# Side-chain swaps in a nanobody against a FeoA family protein

The target was a FeoA family protein from Acidithiobacillus.

Target sequence: MNSSIISPPEPLFIGDLRPGDHARVLEITGGKIMQQRLGMLGIRRDTLVRVVHGPGKRGAVLQVGGARVALGWGVIQRVRVAIIPTESPHTGEKT

Starting nanobody (numbered sequentially, not by an antibody scheme): EVQLVESGGGLVRAGGSLRLSCAASLRSPSLIIQSIGWFRQDPGKEREFVAAIIWTHGRTSYPDSVKGRFTISKDNARNAVYLQMNNLKPEDTAVYYCAVYVYDRSRSLVSHYWGQGTQVTVSS

Predicted complex (target, then binder):
């Protein structure tokens, strides 16, 4: 079947998440300056993030590794993500 | 990598109801459903968005043409979604397609998969 006319809803952006969601960064669709600034904050392709506050008109606060990072409304609409489910059995973690 | 099985189509009189089902079979544990939706297409026309649900937190979306009449819901245990279609009109006649948006964790890729479609016919 030809699917080129209309696709399923686009992949999610940070702005589509809810508090507590874990997500993996797929793409930063903003320009090079945005990509560089987010990279300095530890946010790049394949980064795992968790939403701490928001998202909303004031942006969002993410947990990125051991740090919390505040992102503005314009940024959260330009970072594509895939949600990683947190509904898992108990798993031992080793570092 | 993903199989979609649609069911529930058929012939119904205007004002009637139908419930469509779509079950997703994921061939690998690395596949994570992001969203599932329904689209429809009349012969000779473009495919039209009908309903979608974000898998993890259940947020739904609908175009105005079906809002209030159609409801999408999910069953996490079966990786399935349902489209409850009420107060059906002749203009709802179409082939209805299920589509899934999937993230493959092992390859860091997203993909879309389409079902084969199920016919819905609404007679006057």
């Amino acid at each position: 079947m030809n699917s080129s006319i209309i696709s399923p809803p686009e992949p999610l952006f940070i702005g589509d998440l809810r508090p507590g969601d874990h997500a993996r960064v797929l793409e930063i669709t903003g320009g090079k300056i945005m990509q560089q600034r987010l990279g300095m904050l530890g946010i790049r392709r394949d980064t795992l993030v968790r939403v701490v506050h928001g998202p909303g008109k004031r942006g969002a606060v993410l947990q990125v590794g051991g740090a919390r990072v505040a992102l503005g409304w314009g940024v959260i609409q330009r970072v594509r993500v895939a949600i990683i489910p947190t509904e898992s059995p108990h798993t031992g973690e080793k570092t | 990598e993903v199989q979609l099985v649609e069911s529930g189509g058929g012939l119904v009189r205007a004002g009637g109801s139908l419930r469509l089902s779509c079950a997703a079979s994921l061939r690998s544990p690395s596949l994570i459903i992001q969203s599932i939706g329904w689209f429809r297409q009349d012969p000779g026309k473009e495919r039209e968005f009908v309903a979608a649900i974000i898998w993890t937190h259940g947020r739904t979306s609908y175009p105005d043409s079906v809002k209030g009449r159609f409801t999408i819901s999910k069953d996490n245990a079966r990786n399935a979604v349902y489209l409850q279609m009420n107060n059906l009109k002749p203009e709802d006649t179409a082939v209805y397609y299920c589509a899934v948006y999937v993230y493959d964790r092992s390859r860091s890729l997203v993909s879309h998969y389409w079902g084969q479609g199920t016919q819905v016919t609404v007679s006057s």

All structures and effects on binding described here were computed, not measured.

## 1. Mutant S35K

The CDR1 swap S35K increased predicted affinity over the starting design and gave the new reference. Ser35 had only grazed target Pro9, whereas lysine hydrogen-bonded to the backbone of target Glu10. Its length probably let it reach an acceptor that serine could not. Packing against target Pro9 also passed from binder Ala52 to Ala99.

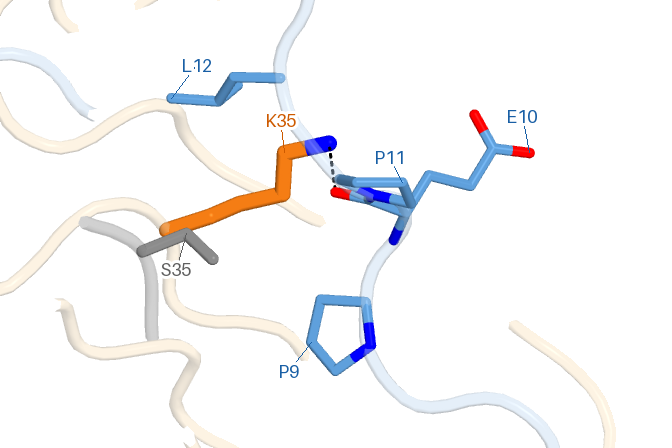
S35K beside target Pro9 to Leu12, with the old side chain gray, the new one orange and target residues blue. In every panel, a dashed line is a polar contact in that particular model; the description keeps to bonds found in a majority of the models.

## 2. Mutant Y103F, R105M, H112A

Together, Y103F, R105M and H112A in CDR3 were predicted to be neutral, and the reference stood. Phe103 kept the tyrosine's packing on target Leu26, Ala82 and Ile84 but lost its hydrogen bond to target Arg24. Met105 bonded to that arginine through its backbone and lay against target Ile84, while Ala112 gave up the histidine's contact with target Pro8. Gains and losses may have cancelled.

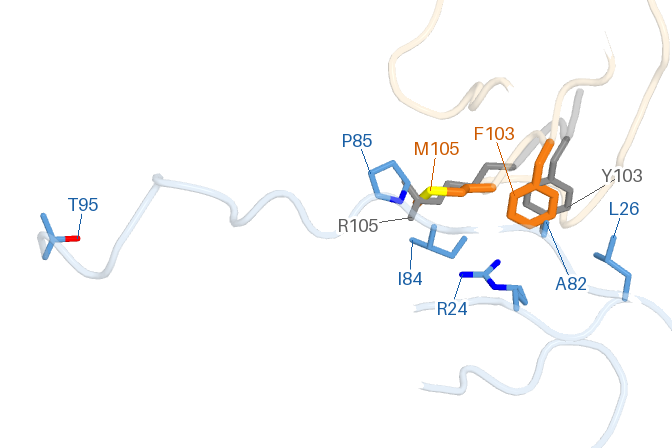
Y103F and R105M near target Arg24, Leu26, Ala82 and Ile84.

## 3. Mutant Y101L

Y101L left predicted affinity about the same and was not adopted. In CDR3, Tyr101 had rested on target Pro11 and hydrogen-bonded to target Arg80; leucine merely brushed the target loop from Pro9 to Pro11. The tyrosine's contacts apparently brought little net benefit.

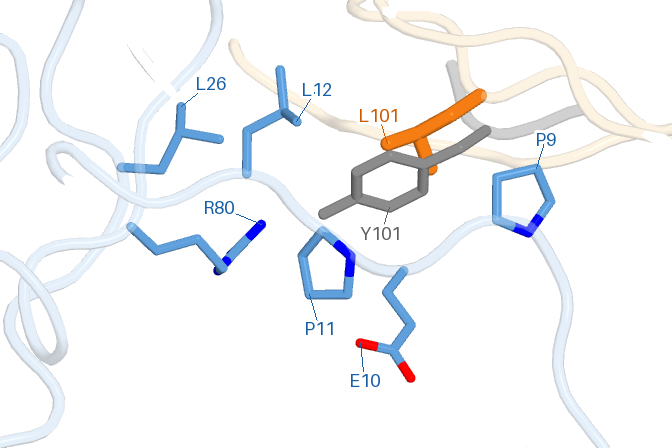
Y101L with target Pro9 to Leu12, Leu26 and Arg80.

## 4. Mutant T56N, Y103V, R105W

The mutant carrying T56N, Y103V and R105W underperformed the reference in silico. In CDR2, Asn56 added a hydrogen bond to target Asp21. Val103, however, retained only target Ala82 among the tyrosine's partners, Trp105 scarcely met target Arg24, and binder Tyr101 lost its bond to target Arg80. Valine was plausibly too short to cover the nonpolar patch, although its effect was not isolated.

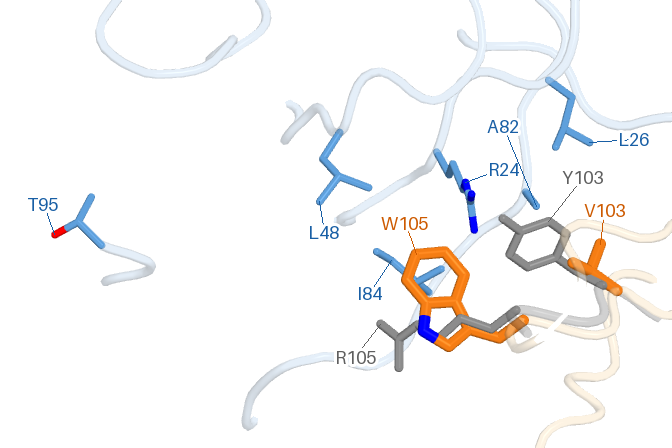
Y103V and R105W near target Arg24, Leu26, Ala82 and Ile84.

## 5. Mutant Q34W, T56M, H112Y

With Q34W, T56M and H112Y, predicted affinity decreased sharply. In the reference, Gln34 of CDR1 touched target Leu12 and Ala82 and hydrogen-bonded to the backbone of target Ile83. Binder Thr56 also lay against that isoleucine, and binder His112 against target Pro8. The mutant could not be placed reliably, so crowding by the larger side chains remained a conjecture.

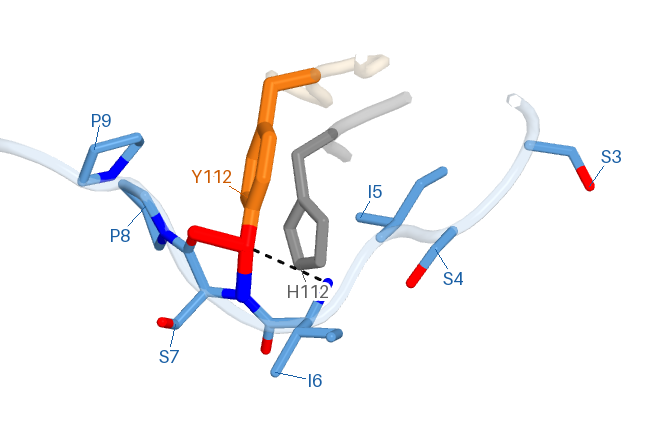
H112Y beside target Ser3 to Pro9.

## 6. Mutant H57N, Y101L, Y103F

Combining H57N, Y101L and Y103F was predicted to be beneficial, and all three were carried forward. In CDR2, His57 had packed against target Arg18 and hydrogen-bonded to target Asp21. Asn57 kept both contacts, bonded to the backbone of target Asp16, and engaged target Arg18 through its own backbone.

Leu101 and Phe103 surrendered hydrogen bonds to target Arg80 and Arg24, respectively, though binder Ser108 picked up the latter. Both swaps had appeared in neutral mutants, which suggested, without proving, that the gain came from the compact amide's fit to this polar site.

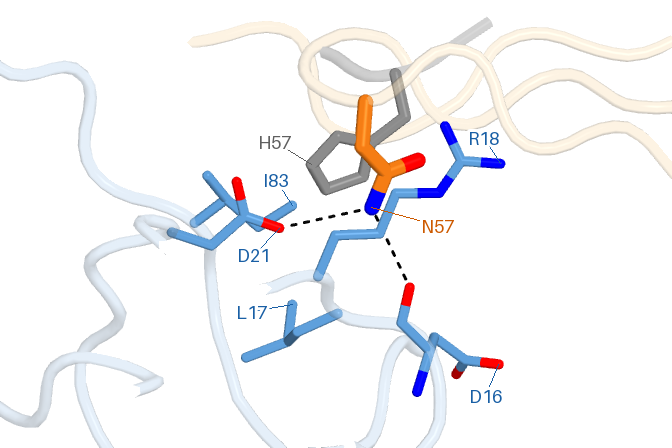
H57N with target Asp16, Arg18 and Asp21.

## 7. Mutant V110T

The V110T mutant was predicted to bind more tightly and became the reference. Val110 in CDR3 had made only glancing contact with target Leu26 and Arg80. Threonine, similar in size but bearing a hydroxyl, hydrogen-bonded to the arginine. A polar group probably suited this charged neighbor better than a methyl did.

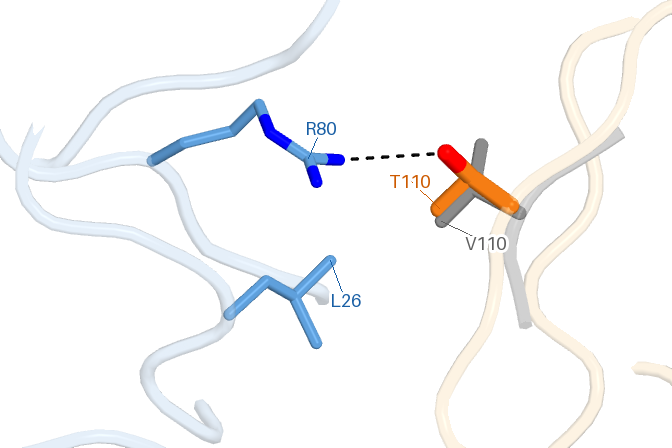
V110T beside target Leu26 and Arg80.

## 8. Mutant K35R, T56A, R105E

K35R, T56A and R105E together outperformed the reference in silico and were all retained. Arg35 preserved the lysine's bond to the backbone of target Glu10 and added one to that of target Pro11. It also packed against target Pro9 and Leu12 and formed a salt bridge with Asp16 in a target helix, its broad guanidinium group able to serve several acceptors at once.

Glu105 replaced a like charge near target Arg24 with a salt bridge, and Ala56 maintained the threonine's contact with target Ile83. Either new charge pair could have contributed to the gain.

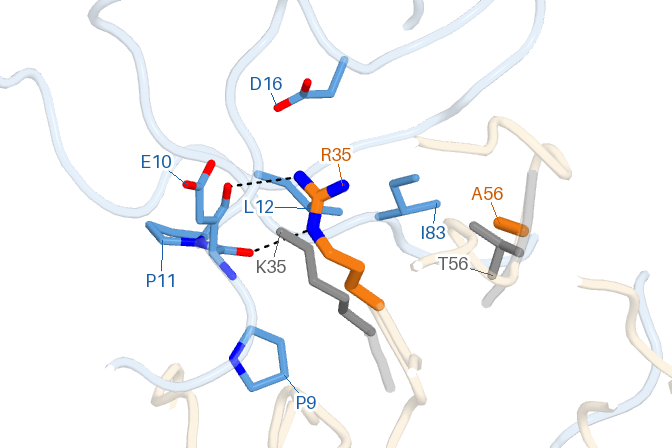
K35R and T56A with target Pro9 to Leu12, Asp16 and Ile83.

## 9. Mutant G58Y

G58Y in CDR2 was predicted to be neutral and was set aside. Gly58 had lightly touched target Arg18, and tyrosine found no lasting partner. The added ring seemingly offered the interface nothing.

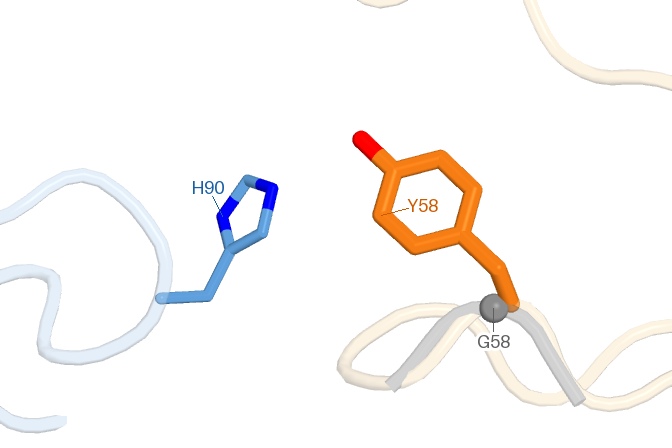
G58Y shown with target His90.

## 10. Mutant R35K, F103Y, H112D

Predicted affinity decreased with R35K, F103Y and H112D. Lys35 lacked the arginine's salt bridge to target Asp16 and its bond to the backbone of target Pro11. Asp112 still touched target Pro9 but lost the histidine's bond to that residue's backbone and its packing on target Pro8. These losses presumably outweighed the hydrogen bond that Tyr103 regained with target Arg24.

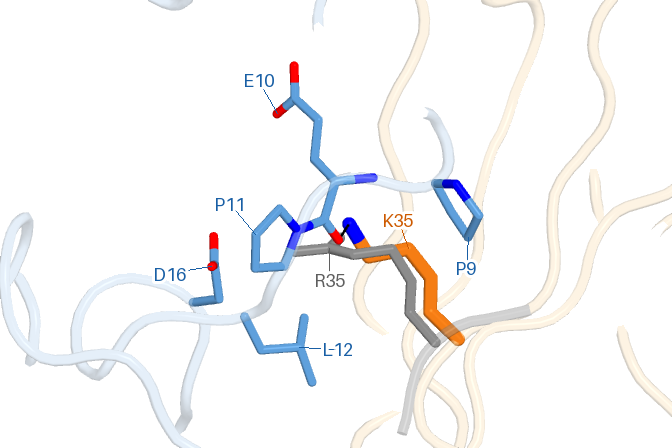
R35K beside target Pro9 to Leu12 and Asp16.

## 11. Mutant S30R, I32A, R59A

The set S30R, I32A and R59A was predicted to be deleterious. In CDR1, position 30 had no stable target contact before or after, and Ala32 still met target Pro85, though with a smaller side chain. In CDR2, Arg59 had bonded to the backbone of target Gly15 and leaned on target Asp16, whereas alanine only skimmed target Arg18. Losing this hold on the helix was a likely cost, which new contacts elsewhere did not offset.

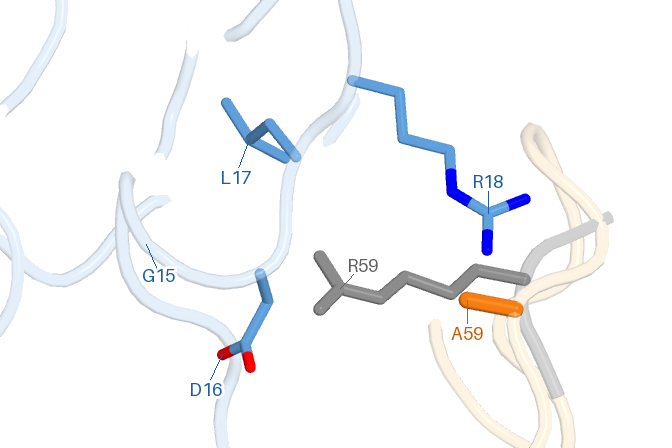
R59A with target Gly15 to Arg18.

## 12. Mutant F103Y

On its own, F103Y made no appreciable difference to predicted affinity, so phenylalanine stayed. Both rings covered target Leu26, Ala82 and Ile84, and this time the hydroxyl formed no bond to the target. The ring thus seemed to be the useful part, which pointed to the other two swaps as the cause of the decline in mutant 10.

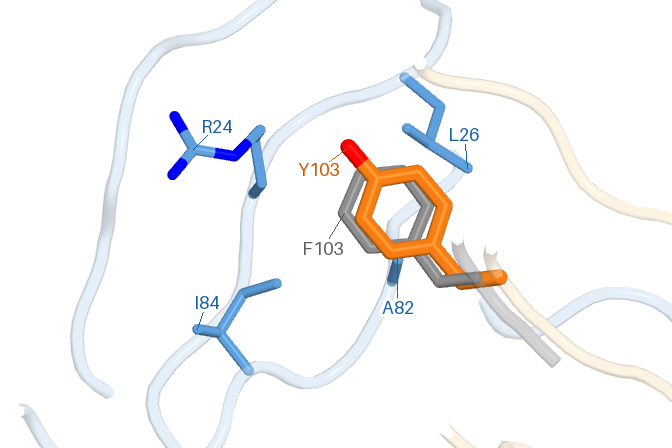
F103Y near target Arg24, Leu26, Ala82 and Ile84.

## 13. Mutant P29W, V100N, L101I

The nanobody bearing P29W, V100N and L101I was predicted to bind far more weakly. Position 29 in CDR1 remained off the interface. In CDR3, Asn100 traded the valine's faint contact with target Pro9 for a hydrogen bond to target Glu10, the only loop residue that Ile101 still grazed.

The binder shifted, separating its Arg35 from the backbone of target Pro11, its Phe103 from target Leu26 and its Glu105 from target Arg24. The new bond was apparently poor compensation for these disrupted contacts.

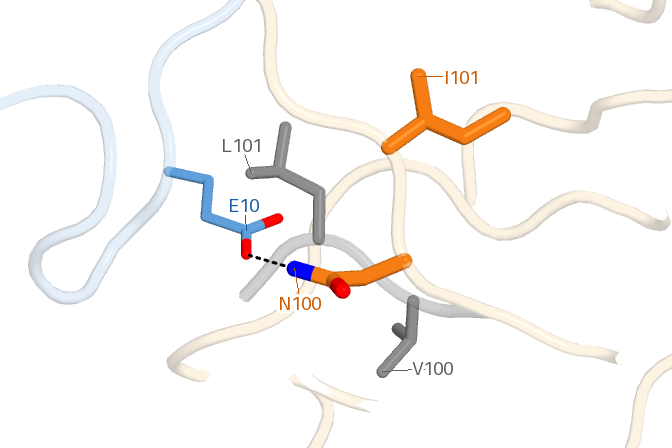
L101I and V100N near target Glu10, with the old binder overlaid on the new pose.

## 14. Mutant S28T, I32L, Q34G

The CDR1 swaps S28T, I32L and Q34G caused a large decrease in predicted affinity. Position 28 had no steady partner in either form. The pose changed, and Leu32 lay on target Pro11 instead of Pro85. Gly34 lost the glutamine's packing and its bond to the backbone of target Ile83. Gln34 may have helped hold the binder in register, consistent with mutant 5, although it was never swapped alone.

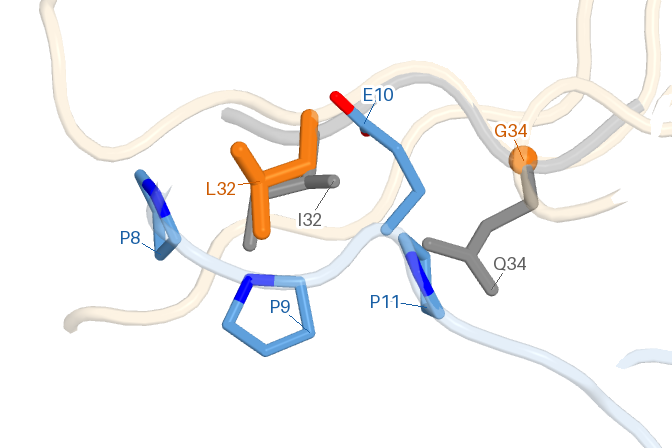
I32L and Q34G near target Pro8 to Pro11, with the old binder overlaid on the new pose.

## 15. Mutant P29M, I54L, A56K

P29M, I54L and A56K were jointly predicted to be strongly deleterious. In the reference, Ile54 of CDR2 nestled against target Leu12 and Asp16, binder Ala56 sat on target Ile83, and binder Pro29 had no stable target contact. No dependable pose emerged to explain the result. Altered branching at 54, bulk at 56 or a looser CDR1 could each have played a part.

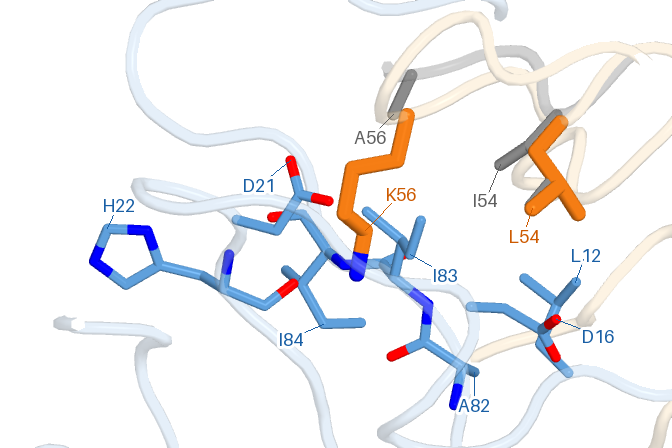
I54L and A56K overlaid on the earlier design's pose, near target Leu12, Asp16, Asp21 and Ile83.

## 16. Mutant P29L, A56R, F103S

The mutant with P29L, A56R and F103S underperformed in silico by a wide margin. Its placement was too uncertain to define new contacts. Serine removed the ring that had covered target Leu26, Ala82 and Ile84, and arginine may have been too long for the alanine's place beside target Ile83. An indirect effect of losing binder Pro29 was also possible.

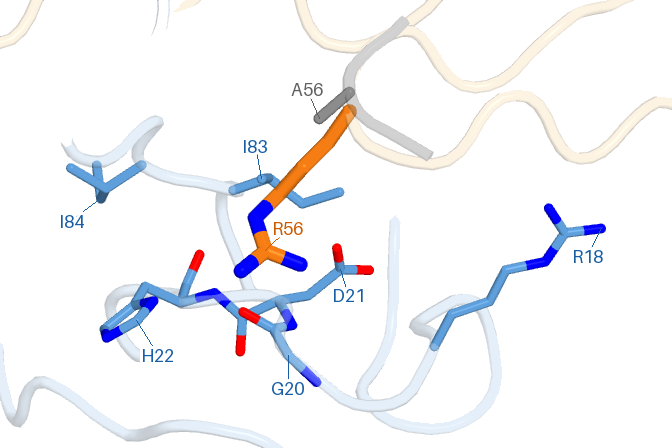
A56R overlaid on the earlier design's pose, near target Arg18, Asp21 and Ile83.

## The final design and the target's preferences

Mutant 8 was the best design overall and was predicted to bind far more tightly than the starting nanobody. It differed from the start by S35R, T56A, H57N, Y101L, Y103F, R105E and V110T.

Final sequence: EVQLVESGGGLVRAGGSLRLSCAASLRSPSLIIQRIGWFRQDPGKEREFVAAIIWANGRTSYPDSVKGRFTISKDNARNAVYLQMNNLKPEDTAVYYCAVLVFDESRSLTSHYWGQGTQVTVSS

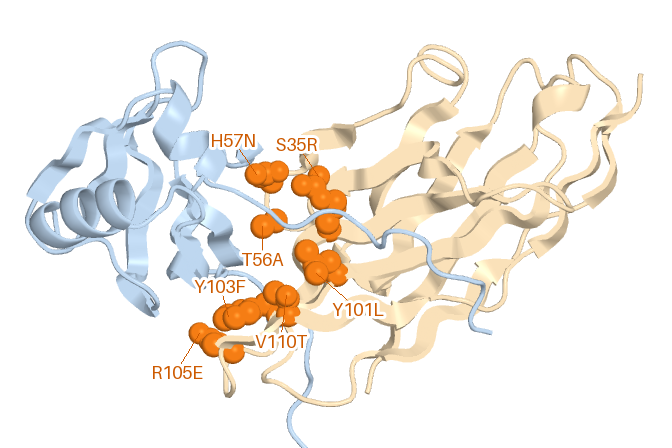
The whole final complex, with the target pale blue, the binder pale orange and side chains that differ from the start as orange spheres.

The predictions favored polar groups that reached the target's backbone and complemented its charges. Binder Arg35 linked the target's Glu10–Pro11 backbone to its Asp16, while binder Gln34, Asn57 and Arg59 bonded to the target backbone at Ile83, Asp16 and Gly15, respectively. An acid at binder position 105 and a small hydroxyl side chain at 110 matched target Arg24 and Arg80.

For packing, the models favored an aromatic ring, Phe or Tyr, at binder position 103 over target Leu26, Ala82 and Ile84, with isoleucine kept at binder position 54 and a small residue at 56. Binder Phe39, His112 and Trp114 lined the target's Pro8–Pro9 stretch. Binder position 58 tolerated tyrosine and 101 tolerated leucine, neither with a gain of its own.

The predictions disfavored designs that put a long side chain at binder position 56, removed the ring at 103, or replaced binder Pro29, Gln34, Arg59 or Val100. These cautions came from combined swaps and were therefore less certain than the predicted gains isolated at positions 35 and 110.